# Designing an antibody against a Bacillota spore coat protein

Target, spore coat protein from Bacillota: MNSKAQLTPHEMLELHEIIRSEALCSKKIQTTLAIVDDPDLRSFMQLSLQSKKDTLTQYQALYNQVTQQQ

Starting antibody Fv, with VH and VL each numbered sequentially: VH: EVQLQQSGAELVRPGALVKLSCKASGFTFTSYLLHWVKQRPEQGLELIGWINPGNGNTIYDPKFQDKASITADTSSNTAYLQLSSLTSEDTAVYYCARYWVFALDYWGQGTTLTVSS VL: DIKMTQSPSSMSASLGESVTITCKASRDIKGELSWYQQKPWKSPKTLIYYAELLADGVPSRFSGSGSGQDYSLTISSLESDDTATYYCLQSDGNLATFGSGTKLELK

The predicted pose of the binder on its target:
Amino acid sequence: MNSKAQLTPHEMLELHEIIRSEALCSKKIQTTLAIVDDPDLRSFMQLSLQSKKDTLTQYQALYNQVTQQQ
Amino acid sequence: EVQLQQSGAELVRPGALVKLSCKASGFTFTSYLLHWVKQRPEQGLELIGWINPGNGNTIYDPKFQDKASITADTSSNTAYLQLSSLTSEDTAVYYCARYWVFALDYWGQGTTLTVSS
Amino acid sequence: DIKMTQSPSSMSASLGESVTITCKASRDIKGELSWYQQKPWKSPKTLIYYAELLADGVPSRFSGSGSGQDYSLTISSLESDDTATYYCLQSDGNLATFGSGTKLELK
Repeated sequence: MNSKAQLTPHEMLELHEIIRSEALCSKKIQTTLAIVDDPDLRSFMQLSLQSKKDTLTQYQALYNQVTQQQ
Repeated sequence: EVQLQQSGAELVRPGALVKLSCKASGFTFTSYLLHWVKQRPEQGLELIGWINPGNGNTIYDPKFQDKASITADTSSNTAYLQLSSLTSEDTAVYYCARYWVFALDYWGQGTTLTVSS
Repeated sequence: DIKMTQSPSSMSASLGESVTITCKASRDIKGELSWYQQKPWKSPKTLIYYAELLADGVPSRFSGSGSGQDYSLTISSLESDDTATYYCLQSDGNLATFGSGTKLELK
């Protein structure tokens, strides 16, 4: 991502809220995995969780880069 | 398994320079900010600064601006903390830690630096 | 520069009790606060991030709450393994700031 990108204050707040929302969703998946026994459902949920963590990493990196440039 | 393996303890004299290392494994090194944290026994945890290994950008607490230099080598997945003009105030344990989702989610084991005359 | 005021500096409590540790920021930090547990001779361990979200592998007897400037960590049903120093961290600015720490001892 180009580190020269700039976001408005509103866009920065929206990115922050997306990060929080995705973190909460990841937590709910992880909590639910503690009680799910079906192996196919567990496998799907574990892949889903990893995909969300990867997306969170990308959002966090972007948020940090654009806030640094302010 | 995510790991941050730090270099061994250092005993140095005042006025010297030291370079501490933090080797990352188990995650994509360039995707996370790495923080350096100082802890004196009588004082709590203090942020020194951080580096984005993906682009080399650094931010320092003003208190450490003239004391510390943070670098990263993406070929070896290693971050470094260099401390200059050492005094007894620099005697501390130094941690590296990975930043994720507004928190430091993984920590190195710490490196003890002792500055003694 | 954001100042964090953590209290109390130390406390003693008995097994099975509930304790609360507080952190106050010098300005609104929008929930960007995390909590850490540190045992002697060990590196810190992440307990809570984003004020209230429990980190992976952390028991649910740890909980975080707060907004704006005022945040707390509550530890219910204390176990002997909870003897440690606890720190908060704000991450709203470009630079994080730690609270001064709270030493918790079991009687």

All structures and binding effects here are predicted by computation, not measured in a laboratory.

## The central loops

What happens when VH Y99->F in CDR-H3 is paired with VL Y50->E in CDR-L2? Predicted affinity increases greatly. VH F99 rests against target Q60, which the tyrosine only grazed. VL E50 keeps the hydrogen bond to target H16 and gains a salt bridge and a backbone hydrogen bond to target R20. Either the packing or the charge pairing could explain the gain. Both swaps enter the reference, the best design so far, on which each new design is built.

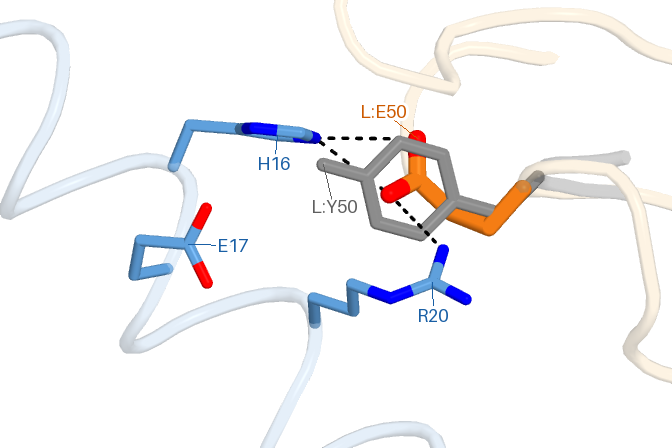
VL Y50->E beside target H16, E17 and R20, with the old side chain gray, the new one orange and target residues blue. The close-ups each come from a single predicted structure, whose polar contacts are dashed; the text goes by what most predictions agree on, which may be fewer bonds.

Does VL G93->S in CDR-L3 make a difference? Predicted binding is essentially unchanged, so the reference stays. Glycine only brushes target T67 and serine makes no lasting contact, suggesting that this position contributes little.

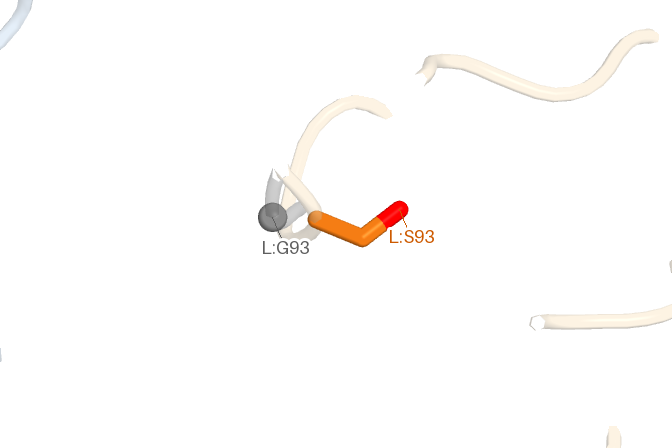
VL G93->S, with no target residue near enough to draw.

How does VH F102->L in CDR-H3 fare? It ranks far worse and is dropped. Leucine retains the backbone hydrogen bond to target Q60 and the contact with Y63, but loses the packing against H16 and I19. The broad aromatic ring seems necessary to span this patch.

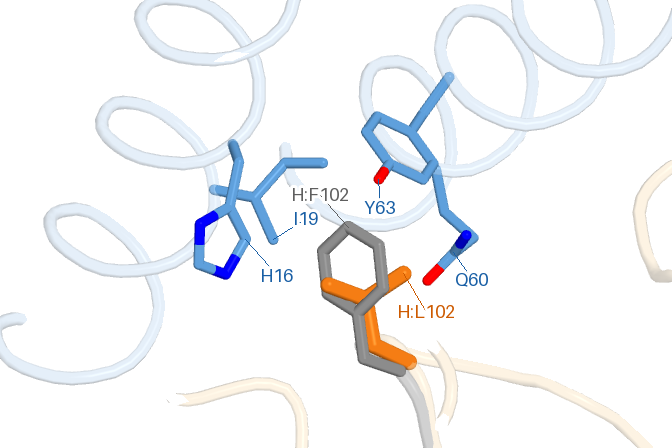
VH F102->L among target H16, I19, Q60 and Y63.

## Around the target's C-terminal end

What does VH L33->Y do in CDR-H1? The modelled interaction gets weaker, and leucine stays. Tyrosine still lies against target N64 and adds a hydrogen bond to Q68, but elsewhere VL L53 loses its contact with target K27. The larger ring may shift the antibody's fit at a cost that outweighs the new bond.

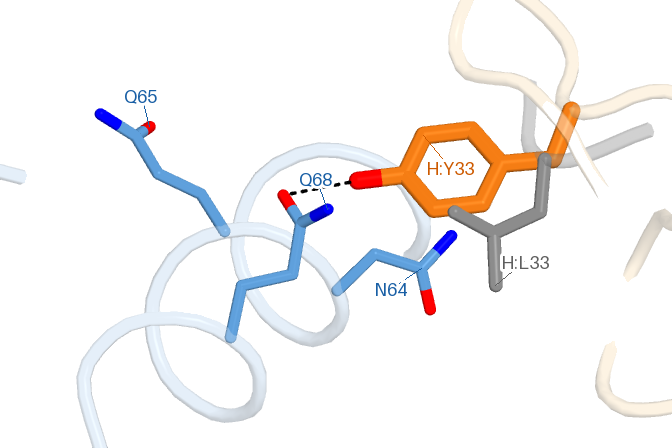
VH L33->Y near target N64, Q65 and Q68.

What comes of combining VL L54->D in CDR-L2 with VL N94->L in CDR-L3? The design ranks about the same, and neither swap is kept. VL position 54 bonds to target K27 through its backbone, which aspartate can also supply. VL L94 sits more loosely on target T67 than asparagine did, and VL D56 loses its salt bridge to target K27, with no evident net cost.

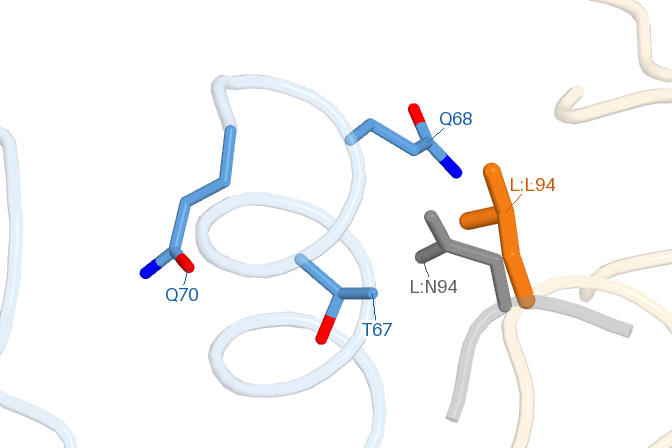
VL N94->L near target T67, Q68 and Q70.

How does CDR-H2 respond to VH N52->D, G54->K and N57->G together? Predicted binding is improved, and all three join the reference. VH D52 packs against and hydrogen-bonds to target Q68, taking over the role of VH N57, while VH K54, like the glycine before it, has no stable target contact. Glycine at VH position 57 may let the loop settle differently, but no single swap can be credited.

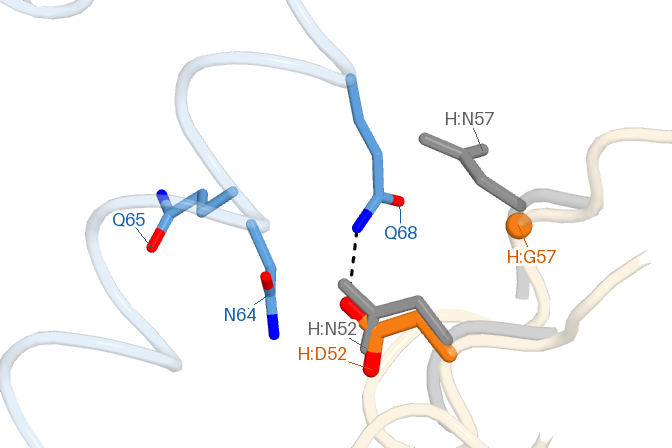
VH N52->D and N57->G beside target N64, Q65 and Q68.

## The helix facing VL

What is the effect of VL E32->T in CDR-L1? It is predicted to be harmless but brings no gain, so glutamate remains. Both side chains lie against target H16. VL E52 loses its salt bridge to target R20 while VL K30 gains a backbone hydrogen bond to that arginine, changes that may offset each other.

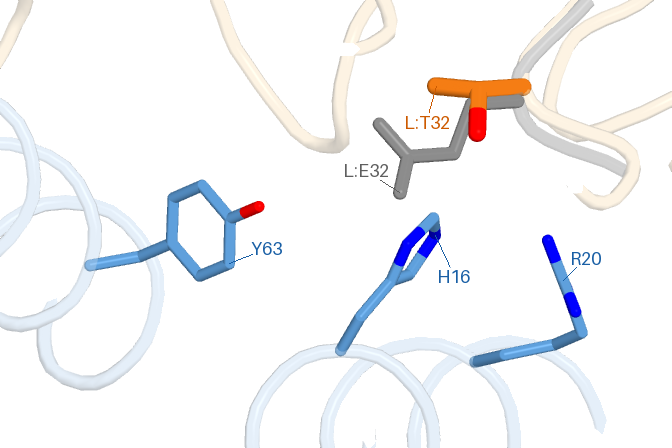
VL E32->T near target H16, R20 and Y63.

What if VL E50->K reverses a charge in CDR-L2? Predicted affinity decreases sharply, and the swap is discarded. In the reference, glutamate hydrogen-bonds to target H16 and pairs with the positive R20. The lysine design cannot be placed reliably on the target, so repulsion from that arginine is a plausible inference only.

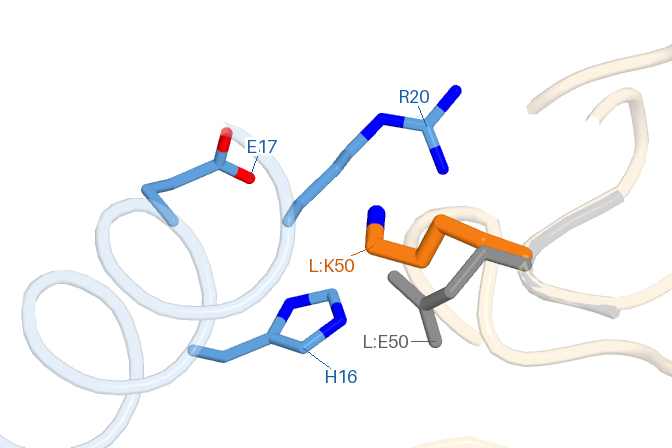
VL E50->K laid onto the reference's pose, with target H16, E17 and R20.

Where does VL L53->G, in the same loop, leave the design? It ranks far worse, so leucine is retained. That side chain covers target A23, L24 and K27, a surface offering mostly nonpolar packing. No dependable binding arrangement emerges with glycine, which presumably gives up this packing and may also loosen the loop.

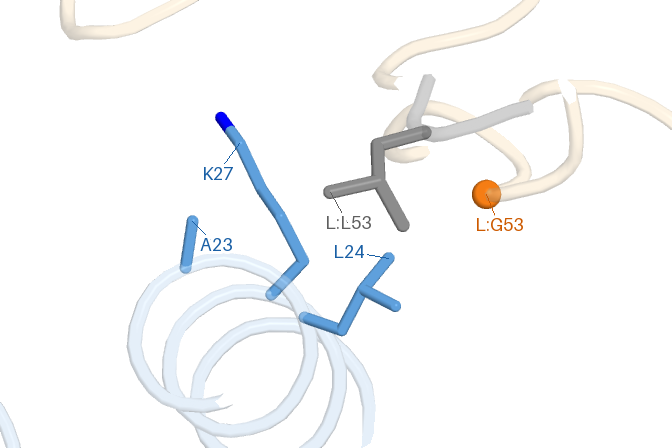
VL L53->G opposite target A23, L24 and K27.

## The VH loops and their VL partners

How does VH L33->A in CDR-H1 compare with the reference? The modelled interaction gets stronger, and alanine is carried forward. It scarcely reaches target N64, where leucine packed, but VH W50 now settles against that residue. Target Q68 trades its contacts with VH D52 and N55 for a backbone hydrogen bond with VH G57 and packing with VH I59. A small side chain appears to let its neighbours fit better, consistent with tyrosine's poorer result here.

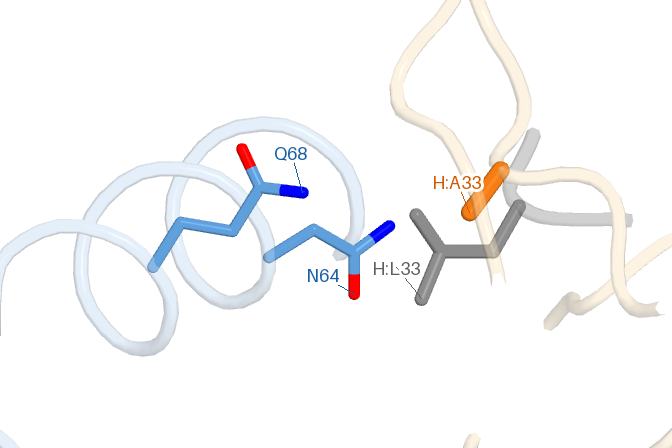
VH L33->A near target N64 and Q68.

What follows from VH V101->L and F102->D in CDR-H3, plus the framework swap VL Y49->D? Predicted binding is greatly reduced, and none is adopted. In the reference, VH V101 meets target L56, VH F102 covers target H16, I19 and Y63, and VL Y49 skims target A23 and K27. The new contacts are too uncertain to describe. Putting a charge in the phenylalanine's largely hydrophobic site is a likely cost, though the other swaps may contribute.

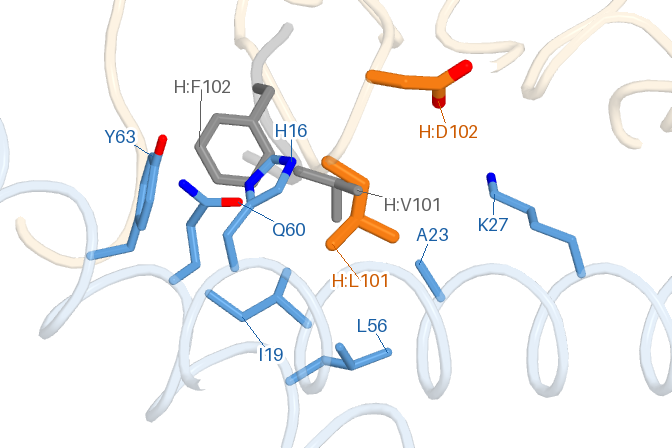
VH V101->L and F102->D with target H16, I19, A23, K27, L56, Q60 and Y63.

What about VH A33->Y in CDR-H1 with VL D56->E in CDR-L2? The pair is predicted to be very harmful and is set aside. The reference's VL D56 forms a salt bridge with target K27 and a hydrogen bond with Q30; the new design yields no trustworthy placement. Bulk near target N64 may again interfere, and the longer glutamate may fit its partners less well, but the effects cannot be separated.

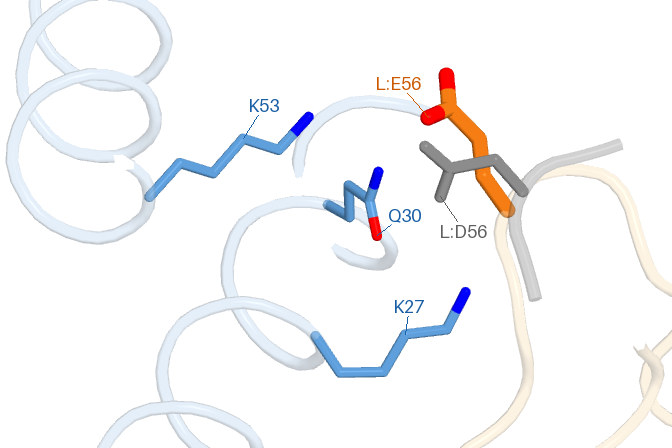
VL D56->E beside target K27, Q30 and K53.

How do VH Y32->L in CDR-H1, VH G57->D in CDR-H2 and VL L54->I in CDR-L2 act together? Predicted affinity decreases steeply, and the reference stands. VH L32 packs against target T57 and Q60 but cannot supply tyrosine's hydrogen bond to T57. The other two positions keep their backbone bonds to target Q68 and K27. The missing hydroxyl is one suspect, and the loss of glycine's flexibility is another.

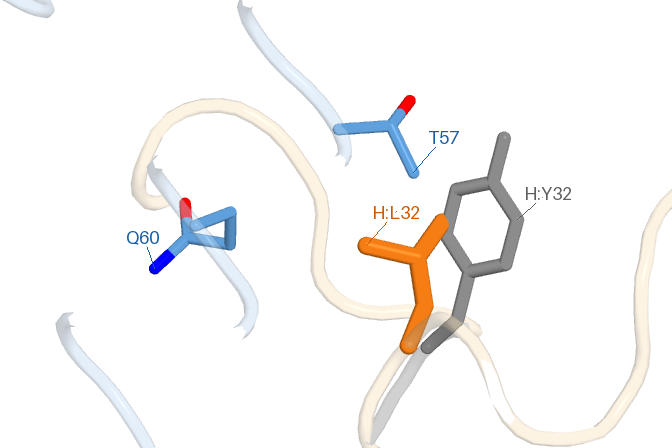
VH Y32->L near target T57 and Q60.

What do VH D52->T and I59->N bring to CDR-H2? The design ranks worse, so both are left out. Threonine packs against and hydrogen-bonds to target Q68, which aspartate now only brushes, and asparagine touches Q68 as isoleucine did. These contacts do not explain the decline.

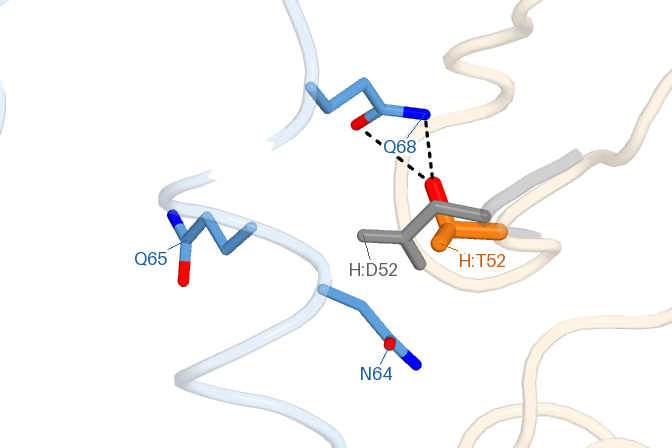
VH D52->T beside target N64, Q65 and Q68.

## Where CDR-H3 meets CDR-L2

What does VH V101->H do on its own? The modelled interaction gets much weaker, and valine stays. The backbone hydrogen bond to target Q60 survives, but histidine lies against target A23 instead of L56. A compact hydrophobic side chain probably suits this spot better than a larger, polar ring.

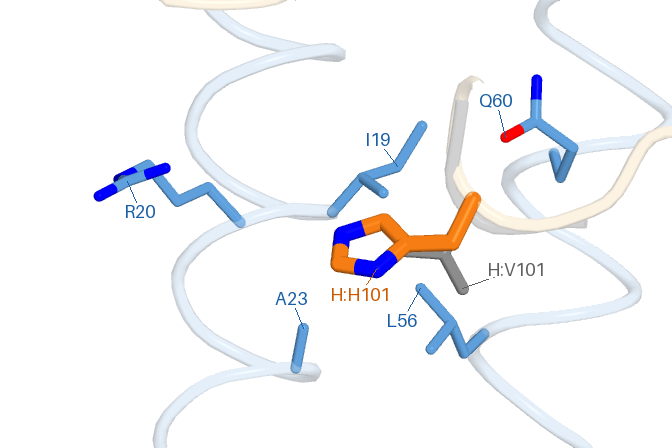
VH V101->H among target I19, R20, A23, L56 and Q60.

What happens when VL E50->Y restores the starting residue? Predicted binding is reduced, so glutamate is kept. Tyrosine hydrogen-bonds to target H16 and packs against H16, I19 and R20, but lacks the salt bridge and backbone bond to R20. This design isolates a benefit from glutamate and, with the lysine result, suggests that complementary charge matters more here than extra packing.

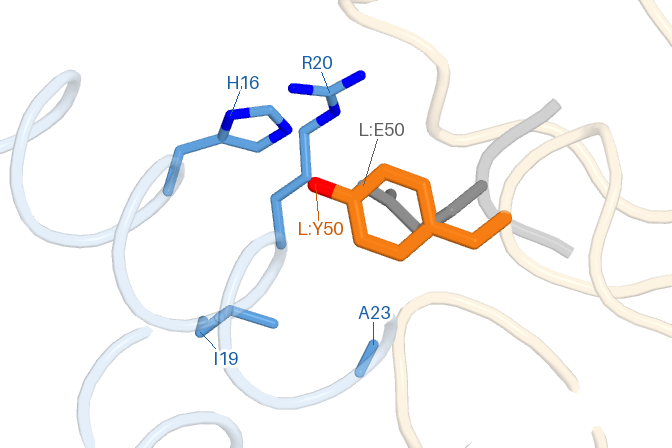
VL E50->Y near target H16, I19, R20 and A23.

## The whole interface

The best design overall carries VH L33->A, N52->D, G54->K, N57->G and Y99->F, together with VL Y50->E. It ranks far better than the start, and its interface is predicted with confidence.

Final sequence: VH: EVQLQQSGAELVRPGALVKLSCKASGFTFTSYALHWVKQRPEQGLELIGWIDPKNGGTIYDPKFQDKASITADTSSNTAYLQLSSLTSEDTAVYYCARFWVFALDYWGQGTTLTVSS VL: DIKMTQSPSSMSASLGESVTITCKASRDIKGELSWYQQKPWKSPKTLIYEAELLADGVPSRFSGSGSGQDYSLTISSLESDDTATYYCLQSDGNLATFGSGTKLELK

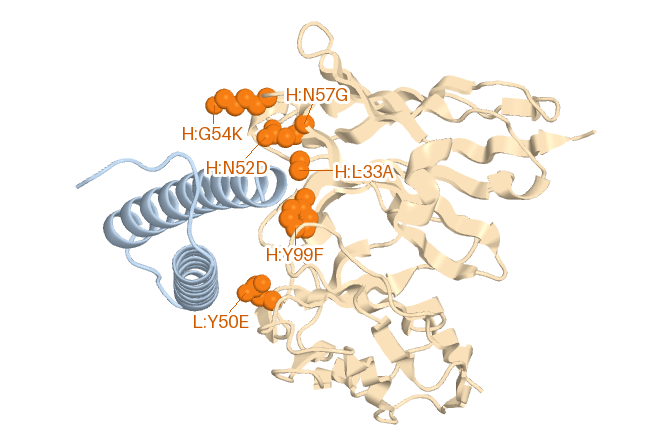
The final complex, with the target pale blue, the antibody pale orange and side chains that differ from the start as orange spheres.

At the centre, the predictions favor a hydrophobic CDR-H3: aromatic VH F102 against target H16, I19 and Y63, and compact VH V101 against target L56, both with backbone bonds to target Q60. VH F99, W100 and Y32 extend the contact over target K53, L56, T57 and Q60, though none is tested alone.

On VL, they favor acidic E50 facing target R20 and hydrophobic L53 over target A23, L24 and K27. Near target N64 and Q68, they favor a small residue at VH position 33, which seems to leave room for CDR-H2. The swaps tried at VL positions 32 and 93 make little predicted difference.

The predictions argue against a positive charge at VL position 50, removing the side chain of VL L53, bulk at VH position 33, a polar ring at VH position 101 and giving up the ring of VH F102. They also caution against judging a swap by one new bond, since designs that add a hydrogen bond to target Q68 can still rank worse.